# Shaping a minibinder for a Glycomyces serine protease

The target is a serine protease from Glycomyces, possibly a single domain of it.

Target sequence: MRKLAAAALGAAALAAMTPAPAHAEPIPVDPGIGSGVGAGFLYLEVDREQGATERAVLACPSGQGHARGEEACIQLTAVDGEIGALEAADGMCTKEHDPVTLKGFGIWEGRFVYYEGDFGNHCEGTLATGGTLFDIAAD

Starting binder, 82 residues: GKKKKKKKKSKEWKKIKKELKKIKKYIKKFLKKNGLSPEFREAFEPFLDRIIERFIEDDDPEEALEIMQQLAKFLKEMFKNR

Computed backbone of the complex, before any changes:
């Protein structure tokens, strides 16, 4: 089911000869779960002050688990998985006061990532974080 | 949740709780076998627990199991390609 861009690691000719040396020998930093192809797995929440919490997952680069997942993965890859570094998207939101907290937890290229942001409503938070990643409402 | 939904989730939760334990144990062994540091492995366990709690508490326990299976598969594929 998962379509990681493992094909992007297509130096597969090397893999046919021996088990990967990385799994045989620990390294001082976390082993690369990816190798710069934007591999990650995120758990996302839109936590509403007044209402139900919305949840999704996102596996990158395939986009699986998320309705706009391939697009979200492209955005995250550009910022090396740092959700808080996503550039605000253009768009229009009502000024409705419906406070939310956007939360993201996950792994990105062998590094744990965490994000939490408070916003006046879901639309504003979604645009502030790239316009795609937190577009996960269940409706 | 409604009482009827909660009763169904409670029964499936008991079953799924056992499967989640198996998957968590599998992931821990898998990370150790692949040479991940003790520090990373210790940080990874609370991360798994946080996902499980948040997904199950307000949602279908079968979905939590599916997500953990997808995570295990994701990790397996990542190290298989290395």
């Amino acid at each position: 089911m998962r379509k990681l861009a493992a094909a992007a690691l297509g130096a597969a000719a090397l893999a046919a000869m021996t088990p990967a040396p990385a799994h045989a020998e620990p390294i001082p930093v976390d082993p690369g779960i990816g190798s710069g192809v934007g591999a990650g797995f995120l758990y996302l929440e839109v936590d509403r002050e007044q209402g139900a919490t919305e949840r999704a997952v996102l596996a990158c680069p395939s986009g699986q688990g998320h309705a706009r997942g391939e697009e979200a993965c492209i955005q995250l890859t550009a910022v090396d998985g740092e959700i808080g570094a996503l550039e605000a998207a253009d768009g229009m939101c009502t000024k409705e006061h419906d406070p939310v907290t956007l939360k993201g937890f996950g792994i990105w290229e062998g590094r744990f990532v965490y994000y939490e942001g408070d916003f006046g409503n879901h639309c504003e938070g979604t645009l502030a974080t790239g316009g795609t990643l937190f577009d996960i409402a269940a409706d | 949740g409604k009482k009827k939904k909660k009763k169904k989730k409670s029964k499936e939760w008991k079953k799924i709780k056992k499967e989640l334990k198996k998957i968590k144990k599998y992931i821990k062994k898998f990370l150790k076998k692949n040479g991940l540091s003790p520090e990373f492995r210790e940080a990874f366990e609370p991360f798994l627990d946080r996902i499980i709690e948040r997904f199950i508490e307000d949602d279908d326990p079968e979905e939590a199991l599916e997500i953990m299976q997808q995570l295990a598969k994701f990790l397996k594929e990542m190290f298989k390609n290395r």

All structures and outcomes here are computed rather than measured, so read every effect on binding as a prediction.

## The binder's second and third helices

Trial 1 makes Phe55Leu in helix 2 and Met78Phe in helix 3 of the binder. Per the model, the pair probably impairs recognition of the target. One aromatic ring is removed and another added, but neither version can be placed reliably on the target, so contacts cannot explain the loss. The starting design stays.

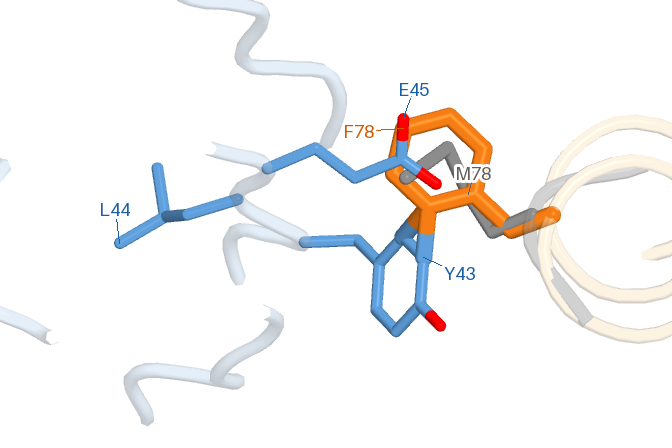
Met78Phe with target Tyr43, Leu44 and Glu45, showing the old side chain in gray, the new one in orange and target residues in blue. Dashes in these pictures mark polar contacts in a single prediction; only those that persist from model to model count as bonds in the text.

Trial 2 changes helix 3 with Ile67Val, Leu71Phe and Glu77Gln, and predicted affinity roughly holds. Resizing two hydrophobic side chains and removing a negative charge still leaves the binder without a well-defined position. None of the mutations is kept.

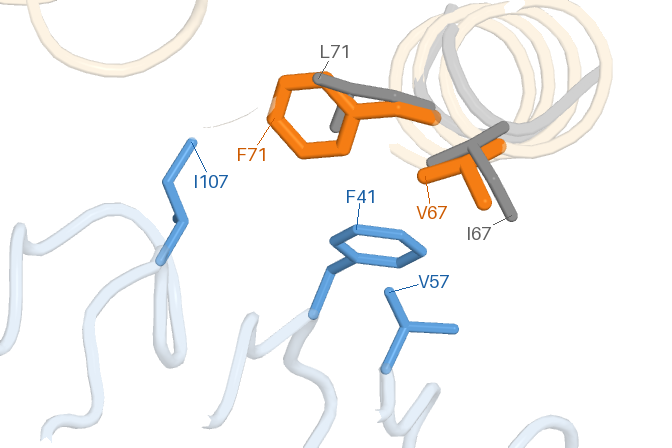
Leu71Phe and Ile67Val with target Phe41, Val57 and Ile107.

Trial 3 pairs Ala43Ile with Glu77Leu. In terms of modelled binding, this is a step backward from the starting design. Both mutations add hydrophobic surface, which generally helps only when it meets a matching patch. No dependable binding arrangement emerges, and both are dropped.

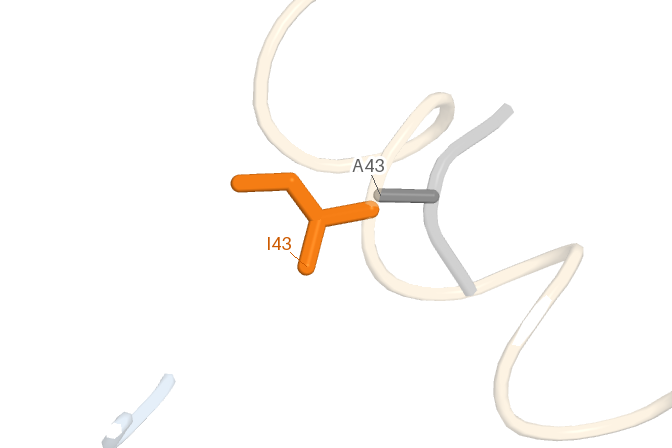
Ala43Ile, with no target residue close enough to be drawn.

Trial 4 combines Arg54His, Ile67Val and Arg82Tyr, and the predicted change in binding is an increase. The binder now has a well-defined position against the target's strands. Its His54 lies against target Tyr43 and Phe105 and forms a hydrogen bond to target Glu45. Histidine plausibly suits this spot because its compact ring can both pack with aromatics and donate a hydrogen bond. Binder Val67 also meets target Tyr43, while Tyr82 finds no consistent partner. No single mutation can take the credit, and all three carry forward.

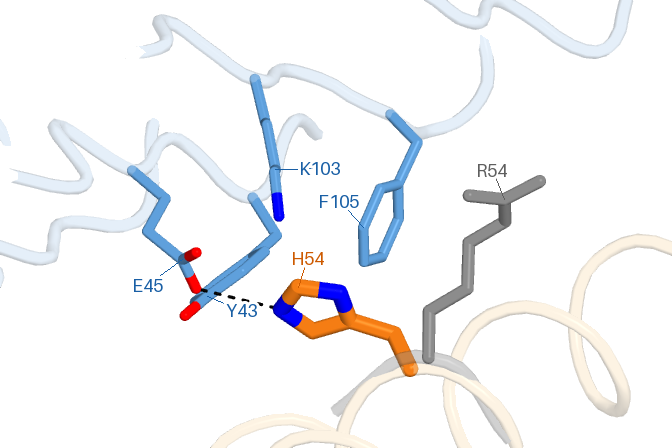
Arg54His with target Tyr43, Glu45, Lys103 and Phe105.

In trial 5, the form with Gln70Ala and Leu71Phe is predicted to perform worse against the target than the best design so far. Binder Gln70 had rested on target Phe41 and Val57, and Leu71 on target Phe41. After the change, the whole placement becomes uncertain. Lost glutamine packing or a poorly accommodated ring could be responsible, and neither mutation is kept.

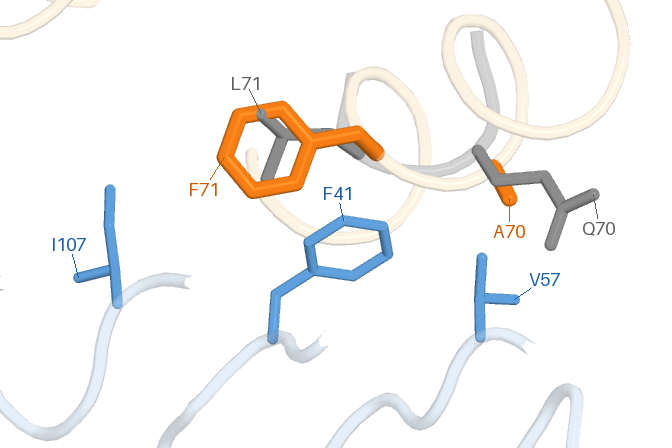
Leu71Phe and Gln70Ala with target Phe41, Val57 and Ile107.

## Around target Phe105, Phe112 and Tyr114

The short version for trial 6, Ala43Glu with Ile51Leu, is that better binding is expected. Binder Ala43 had no lasting contact, whereas the longer Glu43 reaches target Phe112. Binder Leu51 keeps the isoleucine's contact with target Phe105 and adds target Tyr43, perhaps because it branches farther from the backbone. The binder also shifts, and its Phe79 meets target Asp30, so the gain may extend beyond the mutated sites. Both mutations are kept.

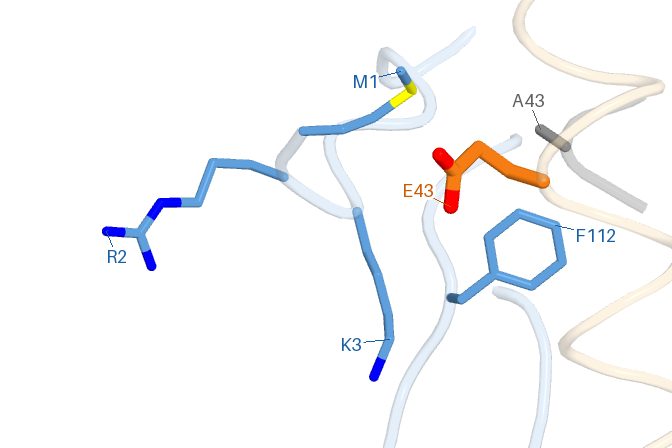
Ala43Glu with target Met1, Arg2, Lys3 and Phe112.

Trial 7 makes Phe44Val and Arg50His, which according to the model probably enhance recognition of the target. Binder Arg50 touched target Tyr114, and His50 touches both that residue and target Phe105, suggesting that a short ring fits this aromatic surface well. Binder Val44 retains target Phe112 but gives up target Ile107, which binder Phe40 now picks up. Shrinking one side chain may thus make room for a neighbour. Both mutations carry forward.

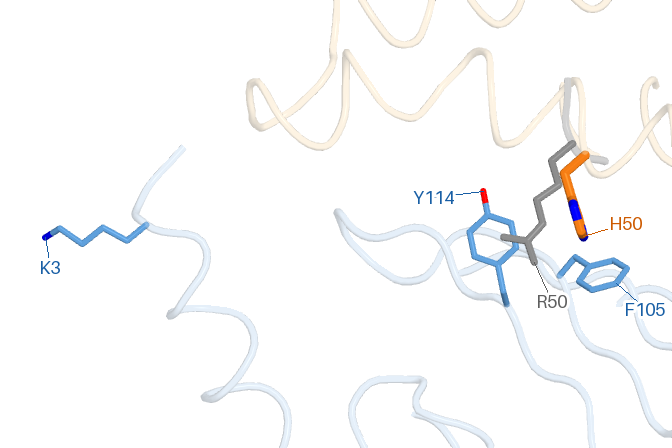
Arg50His with target Lys3, Phe105 and Tyr114.

As a result of Leu36Ile and Phe40Met in trial 8, predicted affinity falls sharply. Binder Leu36 had no regular partner, but Phe40 lay against target Ile107, Gly110 and Phe112, and the variant has no reliable placement. The likelier cause is that flexible methionine cannot replace the broad, flat ring, although the pair leaves this unproven. Both are discarded.

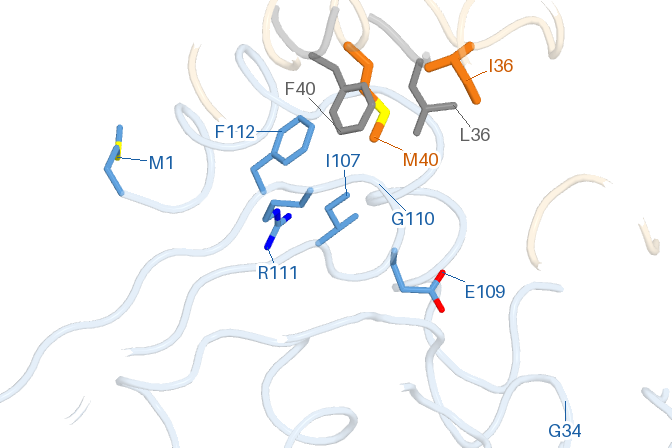
Phe40Met and Leu36Ile with target residues including Ile107, Gly110 and Phe112.

## Across target Phe41, Tyr43 and Glu45

Trial 9 introduces Val44Ala, His54Phe and Leu71Val. For modelled binding, this is a large step backward, and the binder's position becomes unclear. Its His54 had packed with target Tyr43, Lys103 and Phe105 while hydrogen bonding to target Glu45, a bond that a phenylalanine side chain cannot make. The other mutations shorten side chains that reached target Phe112 and Phe41. Any of these losses could matter, and the set is dropped.

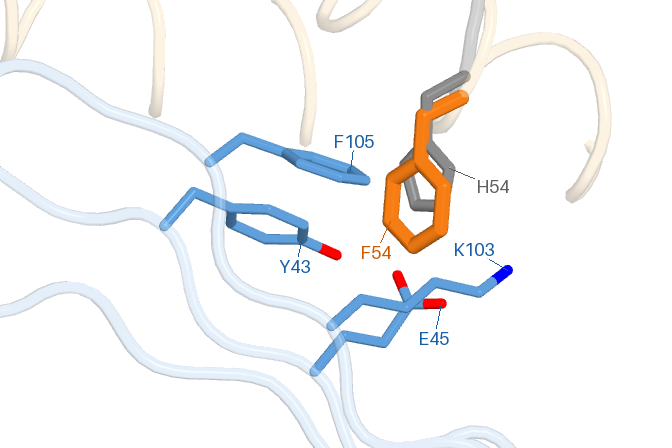
His54Phe with target Tyr43, Glu45, Lys103 and Phe105.

For Leu51Tyr and Val67Phe in trial 10, the computed change in binding is a large decrease. Both original side chains touched target Tyr43, and binder Leu51 also touched target Phe105. Two bulky rings may overcrowd this shared space, though the variant's placement is too uncertain to show it. Neither is kept.

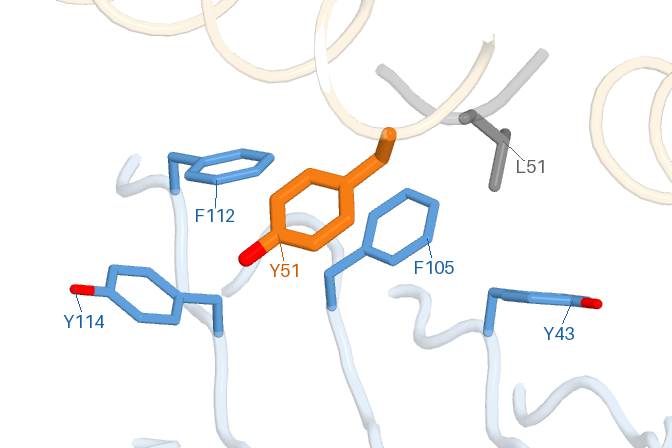
Leu51Tyr with target Tyr43, Phe105, Phe112 and Tyr114.

In trial 11, the form carrying Lys3Phe, Glu63Arg and Leu71Asn is predicted to perform far worse than the best design so far, and it no longer settles clearly on the target. Binder Lys3 had no stable contact, but Glu63 lay against target Arg55, where an arginine could be repelled. Binder Leu71 covered target Phe41, a job that polar asparagine probably does poorly. All three are discarded.

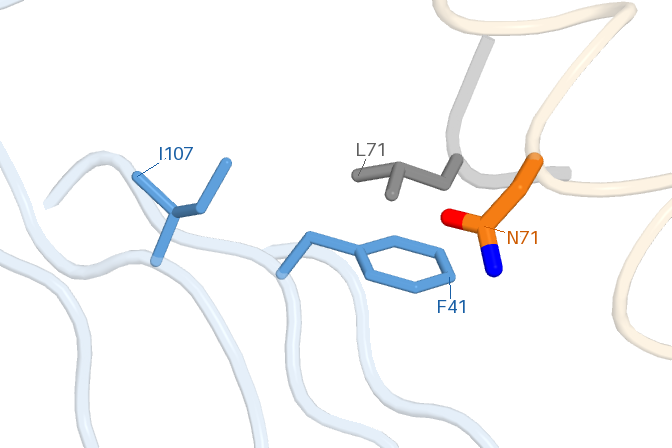
Leu71Asn with target Phe41 and Ile107.

Trial 12 makes Leu36Met, Ser37Leu and His50Trp. In short, much worse binding is expected. The binder's two loop residues had no persistent contacts, while His50 sat against target Phe105 and Tyr114. Tryptophan may be too large there, but without a trustworthy placement for the variant, an effect of the loop mutations remains possible. None is kept.

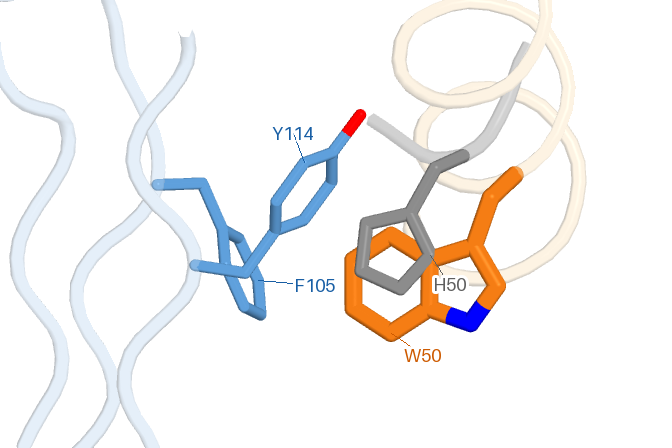
His50Trp with target Phe105 and Tyr114.

Trial 13 pairs Phe40Ser with His54Tyr. Per the model, they probably impair recognition severely, leaving no clear binding arrangement. Serine removes the ring that met target Ile107, Gly110 and Phe112. Tyrosine can form hydrogen bonds, but its longer reach may not reproduce the histidine's bond to target Glu45. The two effects cannot be separated, and both mutations are dropped.

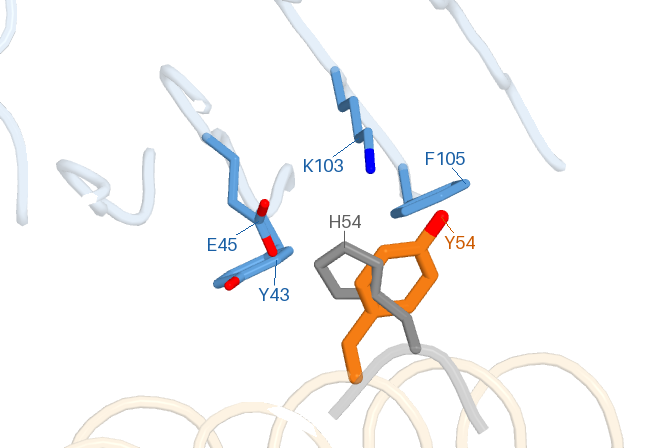
His54Tyr with target Tyr43, Glu45, Lys103 and Phe105.

With Asp60Glu and Leu71Phe in trial 14, predicted affinity increases. Binder Glu60 keeps the aspartate's salt bridge to target Arg55 and, being longer, also packs against it. Binder Phe71 spans target Phe41 and Ile107, where leucine met only the former.

The binder shifts as well. Its Leu36 touches target Asp30, its Ser37 forms a hydrogen bond to the same residue, and its Glu43 reaches target Gly110, while its Phe40, Glu43 and Val44 lose their packing with target Phe112. Both mutations carry forward. Leu71Phe also appears in the neutral trial 2 and the unfavorable trial 5, so its value may depend on the surrounding sequence.

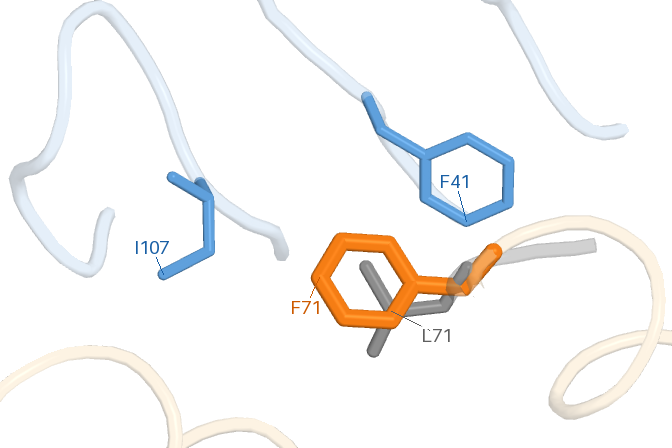
Leu71Phe with target Phe41 and Ile107.

## The target loop around Asp30

Trial 15 makes Leu36Phe and Tyr82Arg, the latter restoring the binder's original last residue. In terms of predicted binding, this improves on the best design so far. Binder Arg82 rests on target Pro31, where tyrosine had no steady contact. Binder Phe36 keeps the leucine's contact with target Asp30 but loses target Pro31. The two side chains may cover this loop better between them, and both are kept.

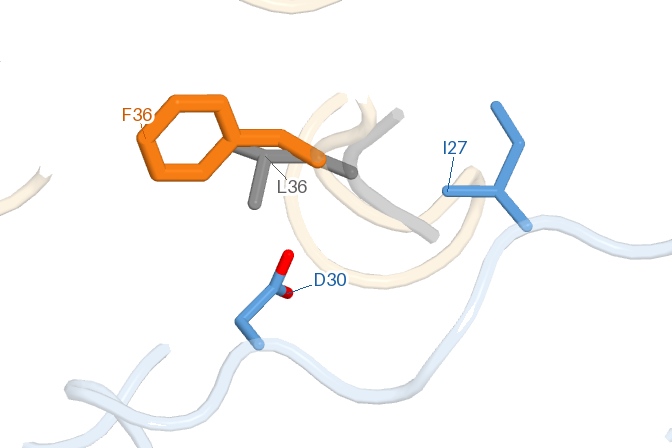
Leu36Phe with target Ile27 and Asp30.

For Lys2Asn and Phe36Leu in trial 16, the computed change in binding is a decrease. Neutral Asn2 loses the lysine's salt bridge to target Asp47, and Leu36 fails to maintain contact with target Asp30. The binder moves, and its Arg82 leaves target Pro31. This fits a preference for phenylalanine at binder position 36, but the missing salt bridge could equally explain it. Neither mutation is kept.

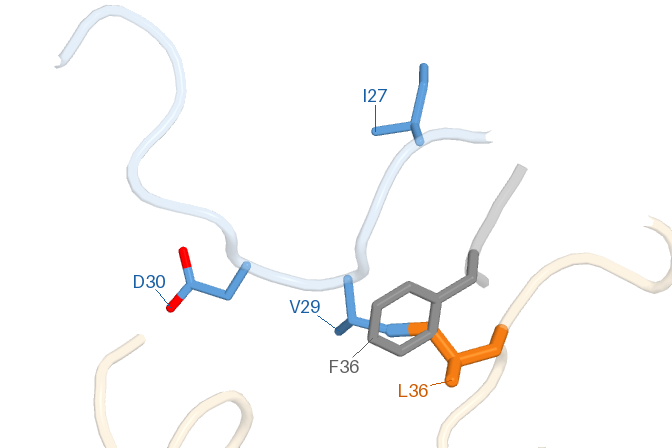
Phe36Leu with target Ile27, Val29 and Asp30.

## Along the length of binder helix 2

In trial 17, the form with Pro46Lys, Asp58Lys and Glu63Val is predicted to perform better than the best design so far. Binder Asp58 had a salt bridge to target Arg55 but sat near the negative target Glu45. Lys58 reverses this balance, forming salt bridges to target Glu45 and Asp47 while lying near the positive target Arg55, plausibly a favorable trade.

Binder Lys46 and Val63 turn glancing contacts with target Phe112 and Arg55, respectively, into fuller packing, and removing proline may steady the helix. Elsewhere, binder Phe40 exchanges target Ile107 for Pro31, binder Arg82 gains target Val29, and binder Leu51 and His54 lose target Tyr43. All three mutations are kept, with their separate contributions unknown.

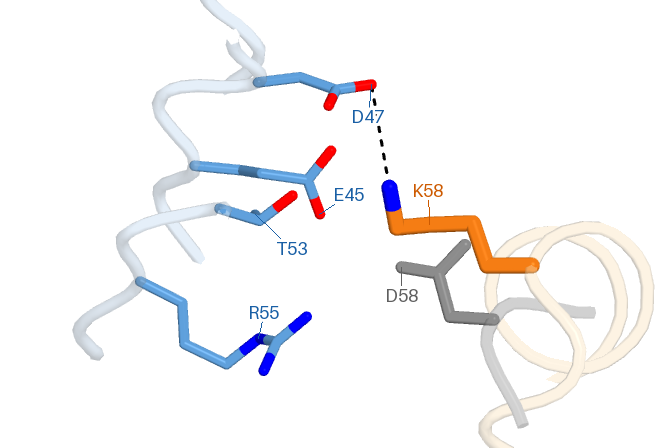
Asp58Lys with target Glu45, Asp47, Thr53 and Arg55.

The short version for trial 18, Phe40His with Phe47Glu, is that far worse binding is expected. Binder Phe47 had nestled among target Phe41, Phe105, Gly106, Ile107 and Phe112. Glutamate retains only the last of these, probably because burying a charge in this hydrophobic patch is costly. Binder His40 loses the phenylalanine's contacts with target Asp30, Pro31 and Gly110 and merely grazes target Glu25. The binder shifts, gaining contacts with target Thr53 and Phe112 through other residues but breaking the hydrogen bonds from its Ser37 to target Asp30. Both mutations are discarded.

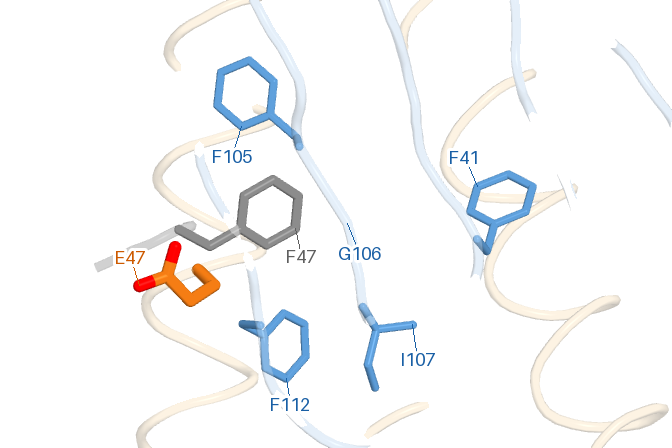
Phe47Glu with target Phe41, Phe105, Gly106, Ile107 and Phe112.

## The whole interface

The best design overall comes from trial 17. It is predicted to bind far better than the start, with a confidently modelled interface.

Final sequence: GKKKKKKKKSKEWKKIKKELKKIKKYIKKFLKKNGFSPEFREEVEKFLDHLIEHFIEKDEPEVALEVMQQFAKFLKEMFKNR

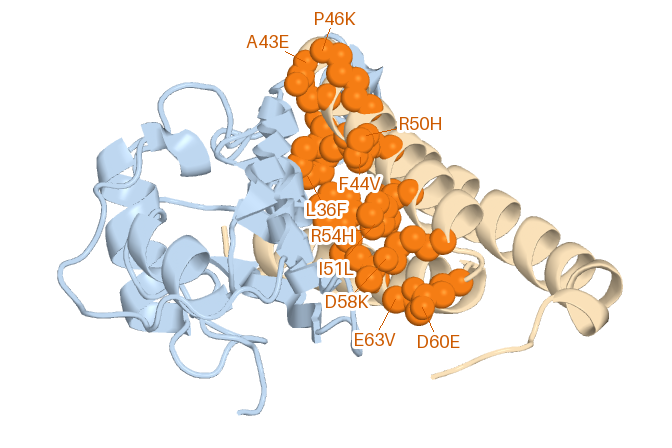
The final complex, with the target in pale blue, the binder in pale orange and side chains that differ from the start as orange spheres.

The predictions favor a binder that covers the hydrophobic face of the target's strands, especially target Phe41, Tyr43, Phe105, Ile107 and Phe112. On the binder, this calls for an aromatic ring at position 47, supported by Phe55, Phe71 and Phe74, with smaller aliphatic side chains at 44, 51 and 67. Compact histidines suit binder positions 50 and 54, the latter combining packing with a hydrogen bond to target Glu45.

At the rim, the predictions favor complementary charges: binder Lys58 for target Glu45 and Asp47, and binder Glu60 for target Arg55. Near the target loop from Pro28 to Pro31, they favor a binder with phenylalanines at 36 and 40, a hydrogen-bonding serine at 37 and arginine at 82.

The binder changes to avoid, each inferred from combined mutations, are a charge at 47, replacement of Phe40, larger rings at 50 or 54, bulky aromatics at 51 and 67, and a small or polar side chain at 71.